The target is a helix-turn-helix transcriptional regulator from Levilactobacillus, or possibly a single domain of one. Its binding site spans several short helices and the loops between them, and the binder is an antibody Fv.

Target sequence: MVRKGFPLNRDYVSKPGEILAESLAALGISPGELAHRTATSPDYVAAVLRGDAQITVAFAENLAGIIEMKPAFWLRLDKNYQYFRQHGREMPPHLKK

Starting antibody: VH: DVQLKQSGPGLVQPSQSLSITCTVSGFSLTSYGIHWVRQSPGKGLEWLGVILSNGNTKYNAAFISRLTISKDNSKSQVFFKMNSLQANDTGIYYCGRDSTVYALAYWGQGTSVTVSS VL: DIQMTQTTSSLSASLGDRVTISCRASQDVAGLLNWYQQKPDGTVKLLIYYATRLQSGVPSRFSGSGSGTDYSLTISNLEQEDIATYFCQQVWGFPLTFGGGTKLEIK

In silico complex, binder last:
């Protein structure tokens, strides 16, 4: 039986876009509605969902008004993910400060 | 294994109601939304609505006046009811599980519905 | 509502061919587009999500491309089991909408 959660993979970091997509699906919010409510472009929202764009402070702050997650959650998640994309490995602890 | 199994009548008289039950297994209805899609010769595939994991619903505006989707989480059942069927409602009705941003990775087998004139 | 158009309603090809199926949206959907396969018995399978991402368990001979309003599904090295109707679906906005489908036959 496959559980809802993901199996952990040591060569893999959480993708902010996947967490965002799950939140939208749970709340019944379309990507278009999200772009409108966060005052961002369609292309930016889609790029975040794909993992191709950085999450800006402004976007993370606007998300907090929609999804019950502090802006810092999104920004830390994205910082770890973008480092992984660039370097092929998880960010070392001394750089996560 | 993730499965969605559908039941309901195959022949419906005009102006009657259609009821379909989608019974799910391999996952919890508290964790995933269930969408309804129909396929007809005249209009192809149409999204009808969704019941979300929290029980809230969204409906296609074209159907909202006559469509009700509900569920019983403990029985793993989603209920589809559409009133006032007419001939152009003839088609195959599917339930599907939402995976990520409304991609339906798992579909029921479909319920063939004929509205006789 | 966002209309999805698949101008080719049916297509014939030979085993081993490379086939491309097109889908056009009435507005920019920013790559938020899925592809489905419907077999003749009516079973439906998700192939591609986010325009280009291959769903788990789907053969790598399937690929998706496109952006903005224009999208494509490509099947390389066509096999007998690929006889099906292929649908695109936009997920940018509600209501979610599907293309009219492209029926693929092996000649």
């Amino acid at each position: 039986m496959v559980r809802k959660g993901f199996p952990l993979n040591r060569d893999y970091v959480s993708k902010p876009g996947e967490i965002l997509a799950e939140s939208l699906a749970a709340l019944g919010i379309s990507p278009g509605e999200l772009a409108h409510r966060t005052a961002t472009s369609p292309d930016y929202v889609a790029a975040v969902l794909r993992g191709d764009a950085q999450i800006t402070v402004a976007f993370a702050e606007n998300l907090a008004g929609i999804i019950e997650m502090k802006p810092a959650f999104w920004l830390r998640l994205d910082k770890n993910y973008q480092y992984f994309r660039q370097h092929g490995r998880e960010m070392p602890p001394h750089l996560k400060k | 294994d993730v499965q969605l199994k559908q039941s309901g009548p195959g022949l419906v008289q005009p102006s009657q109601s259609l009821s379909i039950t989608c019974t799910v297994s391999g996952f919890s209805l508290t964790s995933y939304g269930i969408h309804w899609v129909r396929q007809s010769p005249g209009k192809g595939l149409e999204w009808l609505g969704v019941i979300l994991s929290n029980g809230n619903t969204k409906y296609n505006a074209a159907f909202i006046s006559r469509l009700t989707i509900s569920k019983d989480n403990s029985k793993s059942q989603v209920f589809f009811k559409m009133n006032s069927l007419q001939a152009n409602d003839t088609g195959i009705y599917y339930c599907g599980r939402d995976s990520t941003v409304y991609a339906l990775a798992y579909w029921g087998q479909g319920t063939s519905v004929t509205v006789s004139s | 509502d966002i209309q999805m158009t698949q101008t080719t309603s049916s297509l014939s090809a030979s085993l081993g061919d490379r086939v491309t199926i097109s889908c056009r949206a009435s507005q920019d959907v920013a790559g938020l587009l899925n592809w489905y396969q419907q077999k003749p018995d009516g079973t439906v399978k998700l192939l591609i999500y986010y325009a280009t991402r291959l769903q788990s368990g789907v053969p790598s001979r399937f690929s998706g491309s496109g952006s903005g309003t224009d999208y494509s599904l490509t099947i390389s090295n066509l096999e007998q089991e690929d006889i099906a109707t292929y649908f695109c679906q936009q997920v940018w906005g509600f209501p979610l909408t599907f293309g009219g489908g492209t029926k693929l036959e092996i000649k």

The site runs from A21 to A35 and continues through P42, D43, A46, L49, R50 and D52. Antibody residues are marked heavy or light and numbered sequentially along each chain, and unmarked residues belong to the target. All structures are computed, and so is every verdict on whether binding strengthens, weakens or holds steady. Each variant is compared with the parent sequence, meaning the best design up to that point.

What happens with three heavy substitutions together: S to W at position 31, K to Q at position 58 and Y to L at position 102?

Prediction: The variant ranks far lower. In the parent sequence, heavy K58 in CDR-H2 hydrogen bonds to the G28 backbone. Heavy Y102 in CDR-H3 bonds to the backbone of L24 and I29 and rests against A25 and I29, while heavy S31 has no lasting contact. The variant cannot be placed reliably on the target, and no single substitution can be blamed.

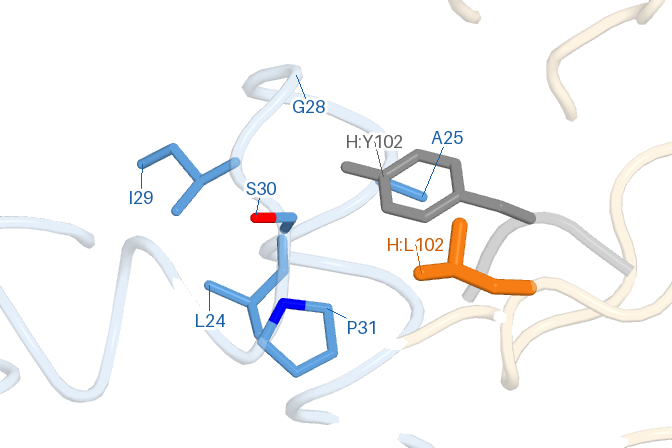
Heavy Y to L at position 102 near target L24, A25 and I29, with the old side chain gray, the new one orange and target residues blue. Throughout, dashed lines are the polar contacts of just the one model drawn; the text follows the consensus of the predictions, so the two can differ.

How does heavy Y to F at position 102 fare?

Prediction: It ranks about level with the parent sequence, which is kept. Removing the hydroxyl costs the hydrogen bonds to L24 and I29, but the ring still lies against A25 and I29. This suggests that the ring's packing matters more than those bonds.

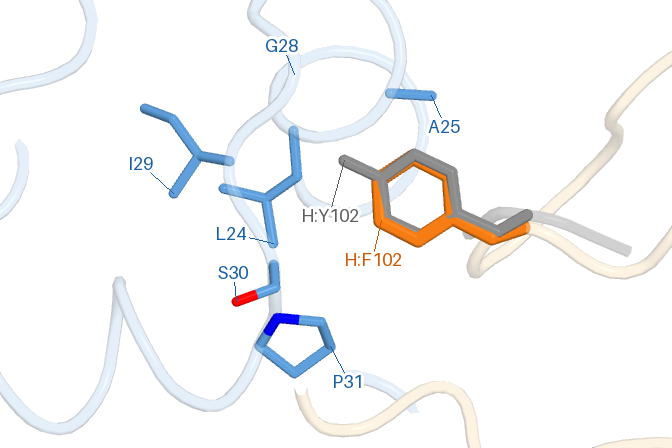
Heavy Y to F at position 102, beside target L24, A25 and I29.

What comes of light W to M at position 92?

Prediction: The variant is far inferior by the score. Light W92 in CDR-L3 covers P31, G32, A35 and P42, and its backbone bonds to that of G32. With methionine, no dependable binding arrangement emerges. A broad, rigid ring plausibly suits this patch of small residues and prolines better than a flexible chain does.

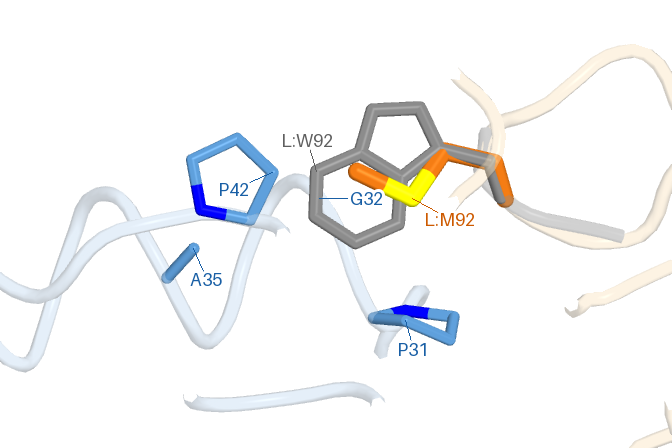
Light W to M at position 92, laid onto the earlier design's pose beside target P31, G32, A35 and P42.

What about heavy K to R at position 58?

Prediction: This variant ranks higher and becomes the parent sequence. Arginine keeps lysine's packing and backbone hydrogen bond at G28 and adds a salt bridge to E33. Its longer reach and broad charged tip probably let it serve both partners. Elsewhere, heavy V101 now meets L49 and light A30 meets P42.

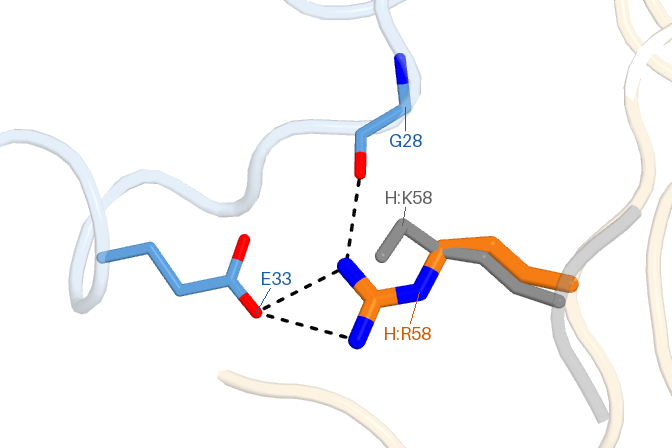
Heavy K to R at position 58, with target G28 and E33.

How does light Y to N at position 50 compare?

Prediction: It ranks far lower. Light Y50 in CDR-L2 lies against L49 and R50 and bonds to the L49 backbone, whereas asparagine only grazes L49. Heavy V101 also loses P31, and light L32 loses A46. A short polar group seems a poor replacement for a ring that can cover leucine and the long stem of arginine.

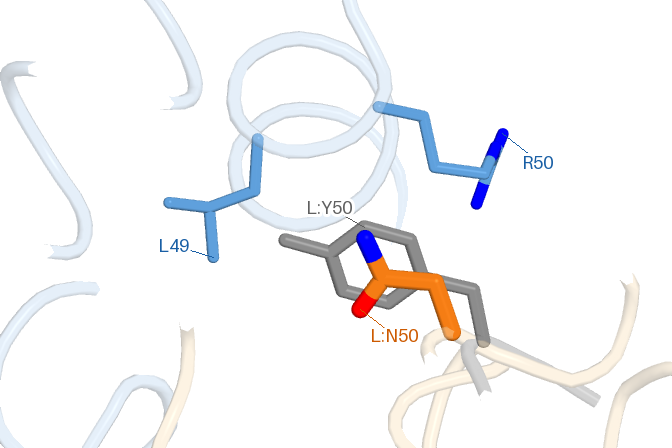
Light Y to N at position 50, with target L49 and R50.

What follows from combining heavy R to Y at position 58, light A to W at position 30 and light W to L at position 92?

Prediction: The combination is far inferior by the score. It removes the charge that pairs with E33, puts a bulky ring where alanine meets P42, and takes away the tryptophan over P31, G32, A35 and P42. Any of these could hurt, and no trustworthy model of the complex is available to separate them.

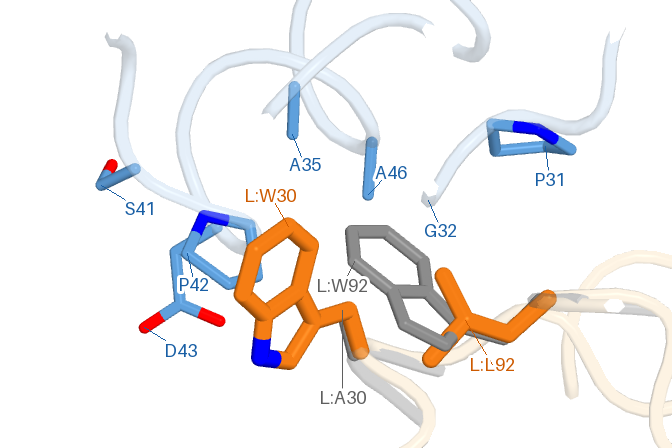
Light W to L at position 92 and light A to W at position 30, laid onto the earlier design's pose near target P31, A35, P42 and D43.

Where does light Y to T at position 50 land?

Prediction: Lower than the parent sequence. Threonine still touches R50 but gives up tyrosine's packing and hydrogen bond at L49, and heavy V101 loses A21 and P31. Its methyl group may preserve a little nonpolar contact, which would fit a milder drop than with asparagine.

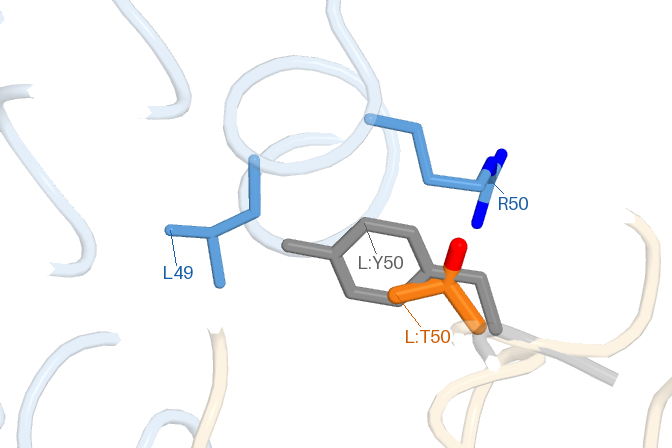
Light Y to T at position 50, next to target L49 and R50.

What is the effect of light W to S at position 92?

Prediction: The variant ranks lower. The backbone at this position still hydrogen bonds to S30 and G32, but the side-chain packing over P31, G32, A35 and P42 disappears. That points to a contribution from the ring itself. The contacts do not explain why tiny serine is tolerated better than methionine.

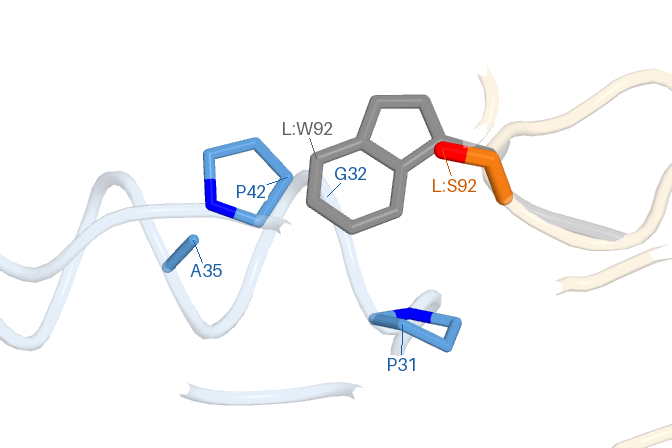
Light W to S at position 92, facing target P31, G32, A35 and P42.

How do heavy L to R at position 52, light L to N at position 32 and light V to S at position 91 work together?

Prediction: They rank far lower. In the parent sequence, heavy L52 sits against G28, light L32 meets P31 and A46, and light V91 brushes P31. All three become polar or charged, and the binding geometry is left uncertain. Lost hydrophobic contact is a reasonable explanation, though the individual effects are unknown.

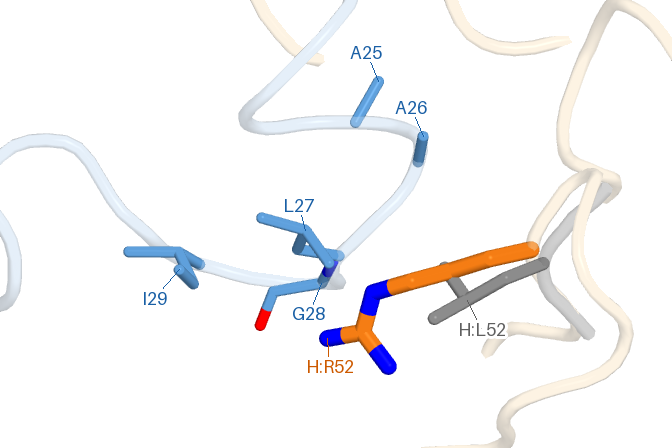
Heavy L to R at position 52, laid onto the earlier design's pose near target A26, L27 and G28.

What results from heavy A to S at position 103, light L to M at position 32 and light V to I at position 91?

Prediction: The variant is superior by the score, and all three substitutions enter the parent sequence. Light M32 meets P31 and A46 as leucine did, light I91 still only brushes P31, and heavy position 103 has no persistent target contact before or after. Heavy V101 even loses L49. The contacts do not account for the gain, and no one substitution can take the credit.

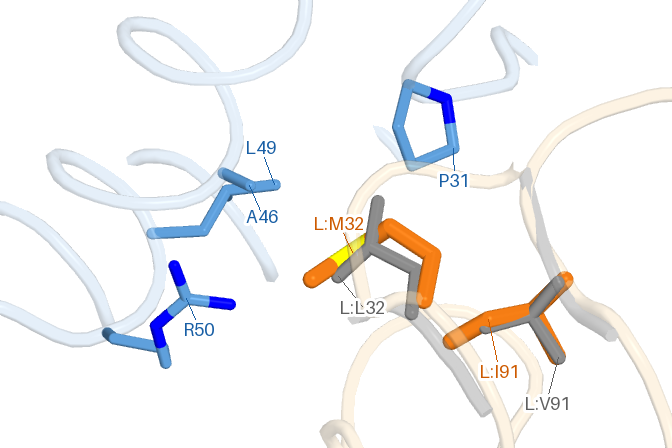
Light L to M at position 32 and light V to I at position 91, near target P31, A46 and L49.

What does heavy D to E at position 98 do?

Prediction: The ranking is essentially unchanged, so the parent sequence stays. Both acidic side chains make only glancing contact with A25 from CDR-H3. The extra length finds no new partner, and the loss of heavy L52's contact with L27 appears to matter little here.

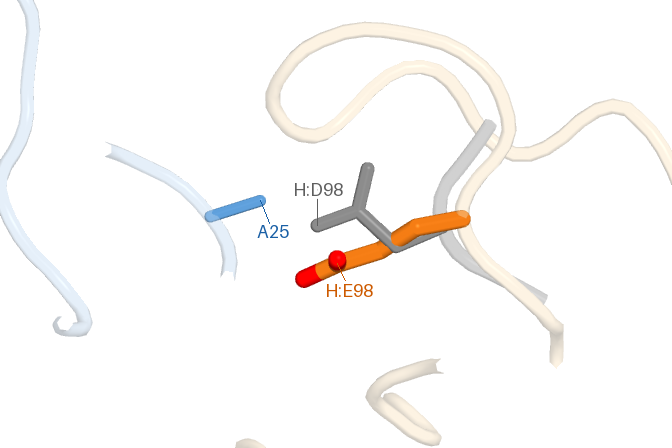
Heavy D to E at position 98, beside target A25.

What about three light substitutions: Y to W at position 50, R to Y at position 53 and F to I at position 94?

Prediction: This set ranks far lower. Light W50 reaches A21 and L49 and bonds to R50 through its backbone. However, light Y53 lacks arginine's salt bridge to D52 and its hydrogen bond to the R50 backbone, and light I94 gives up phenylalanine's packing against G28 and S30. Heavy Y102 also shifts from L24 and A25 toward G28 and S30. The losses seem to outweigh the new contacts, but tryptophan cannot be judged separately.

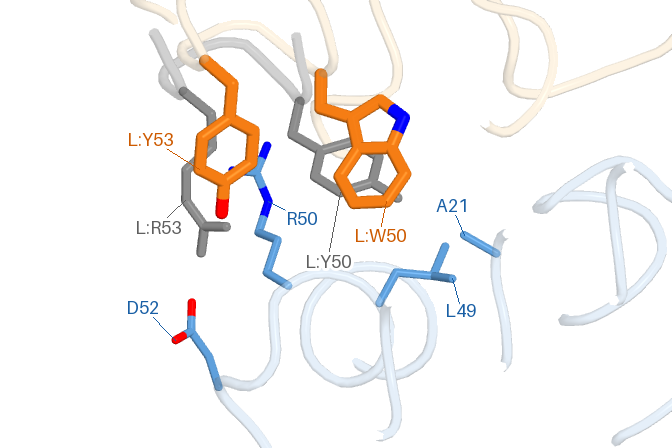
Light Y to W at position 50 and light R to Y at position 53, with target A21, L49, R50 and D52.

How does a variant fare with heavy S to M at position 53, light A to Y at position 30 and light Y to E at position 50?

Prediction: It is far inferior by the score. Heavy M53 makes fuller contact with A26 than serine did, and light Y30 extends from P42 to D43. Light E50, though, hardly meets L49 or R50 and forms no salt bridge with that arginine, while light R53 loses its bridge to D52. Losing the ring at light position 50 is a plausible cause, given the single substitutions there, but it is not isolated.

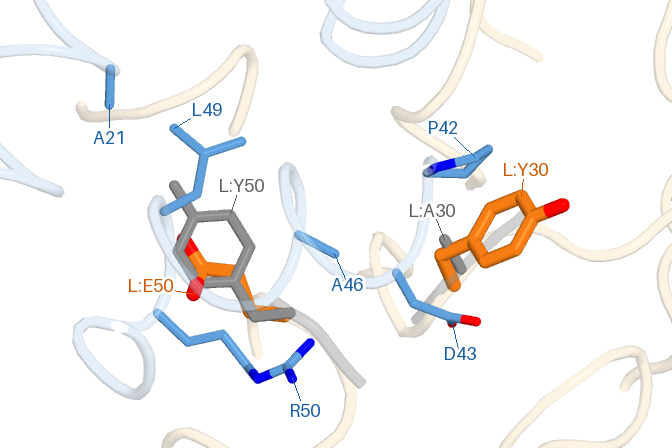
Light A to Y at position 30 and light Y to E at position 50, with target P42, D43, L49 and R50.

What happens with heavy Y to L at position 102 on its own?

Prediction: It ranks lower. Leucine keeps A25 but loses the packing against I29 and both backbone hydrogen bonds, and neighboring heavy V101 loses A21 and P31. Since phenylalanine gave up the same bonds at no evident cost, the missing aromatic ring is the likelier cause.

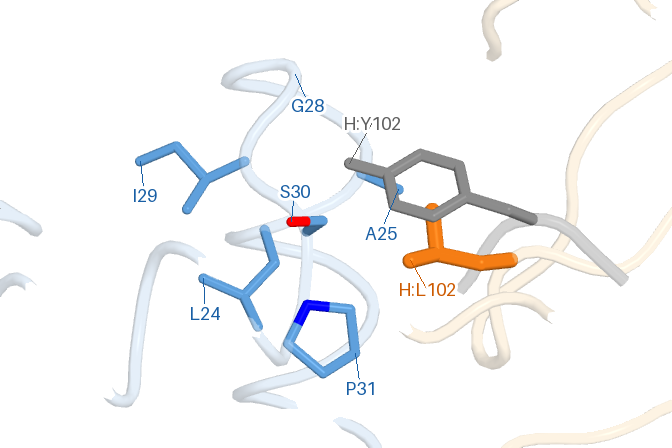
Heavy Y to L at position 102, near target L24, A25 and I29.

How does heavy R to N at position 58 turn out?

Prediction: The variant ranks far lower. Asparagine scarcely reaches G28, and both the hydrogen bond there and the salt bridge to E33 vanish. Heavy L52 also loses L27. Together with the lysine comparison, this suggests a need for length and positive charge.

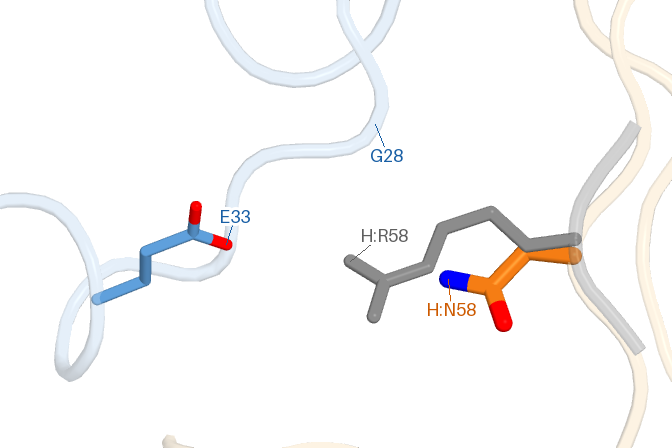
Heavy R to N at position 58, near target G28 and E33.

What comes of heavy Y to H at position 102 with light G to F at position 31 and light Y to T at position 50?

Prediction: The result is far inferior by the score. Heavy H102 touches A25 and G28 and keeps the hydrogen bond to I29, but loses the one to L24. Light F31 lies against R50, which glycine only skimmed, and light T50 and T52 both bond to R50, yet light position 50 no longer covers L49. Threonine there was already unfavorable alone, and the other substitutions' shares are unresolved.

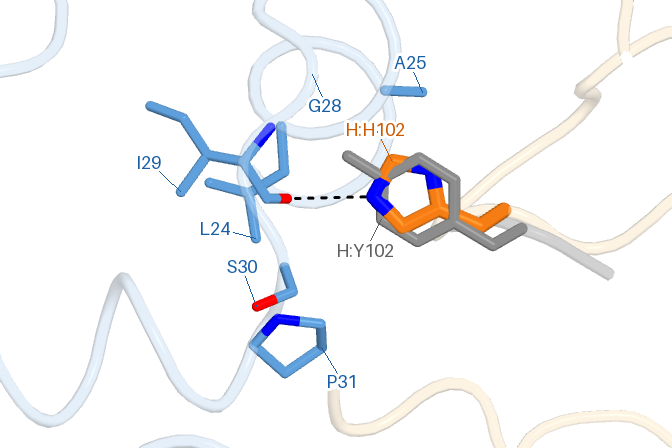
Heavy Y to H at position 102, with target L24, A25, G28 and I29.

What is the effect of heavy V to L at position 101?

Prediction: It ranks higher and is adopted as the parent sequence. From CDR-H3, valine touches A21 and P31. Leucine keeps these and also reaches L24, A25 and L49. These residues form a nonpolar pocket, which the longer hydrophobic side chain appears to fill more completely.

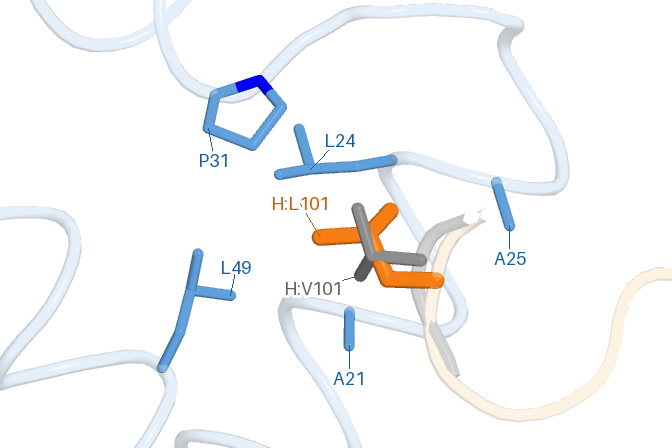
Heavy V to L at position 101, among target A21, L24, A25, P31 and L49.

How does heavy L to H at position 101 compare?

Prediction: It ranks lower, and leucine is retained. Histidine makes only a faint contact with A21 and loses L24, A25, P31 and L49. A flat, polar ring is probably ill suited to a pocket lined with hydrocarbon side chains.

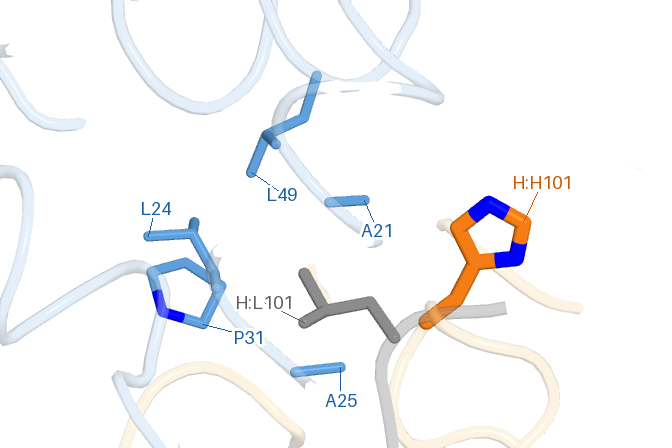
Heavy L to H at position 101, near target A21, L24, A25, P31 and L49.

The best design overall carries heavy R58, L101 and S103 with light M32 and I91. It ranks far higher than the starting antibody, and its interface is predicted with confidence.

Final antibody: VH: DVQLKQSGPGLVQPSQSLSITCTVSGFSLTSYGIHWVRQSPGKGLEWLGVILSNGNTRYNAAFISRLTISKDNSKSQVFFKMNSLQANDTGIYYCGRDSTLYSLAYWGQGTSVTVSS VL: DIQMTQTTSSLSASLGDRVTISCRASQDVAGMLNWYQQKPDGTVKLLIYYATRLQSGVPSRFSGSGSGTDYSLTISNLEQEDIATYFCQQIWGFPLTFGGGTKLEIK

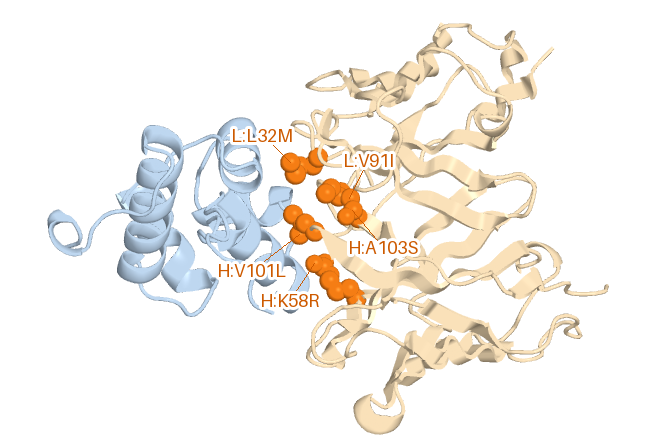
The final complex, with the target pale blue, the antibody pale orange and side chains that differ from the start shown as orange spheres.

Against this target, the predictions favor nonpolar packing supported by a well-placed charge. Heavy position 101 does best with leucine in the pocket formed by A21, L24, A25, P31 and L49. Aromatic rings are preferred at three places: tyrosine or phenylalanine at heavy 102 against A25 and I29, tryptophan at light 92 over P31, G32, A35 and P42, and tyrosine at light 50 across L49 and R50. Heavy position 58 favors arginine, which links the G28 backbone with E33.

The best design also has hydrophobic residues at heavy 52 and light 32, 91 and 94, and arginine at light 53 paired with D52, although these positions were changed only in combinations. The predictions argue against replacing the rings with smaller nonaromatic side chains, putting a short neutral residue at heavy 58, or placing a polar ring in the pocket at heavy 101.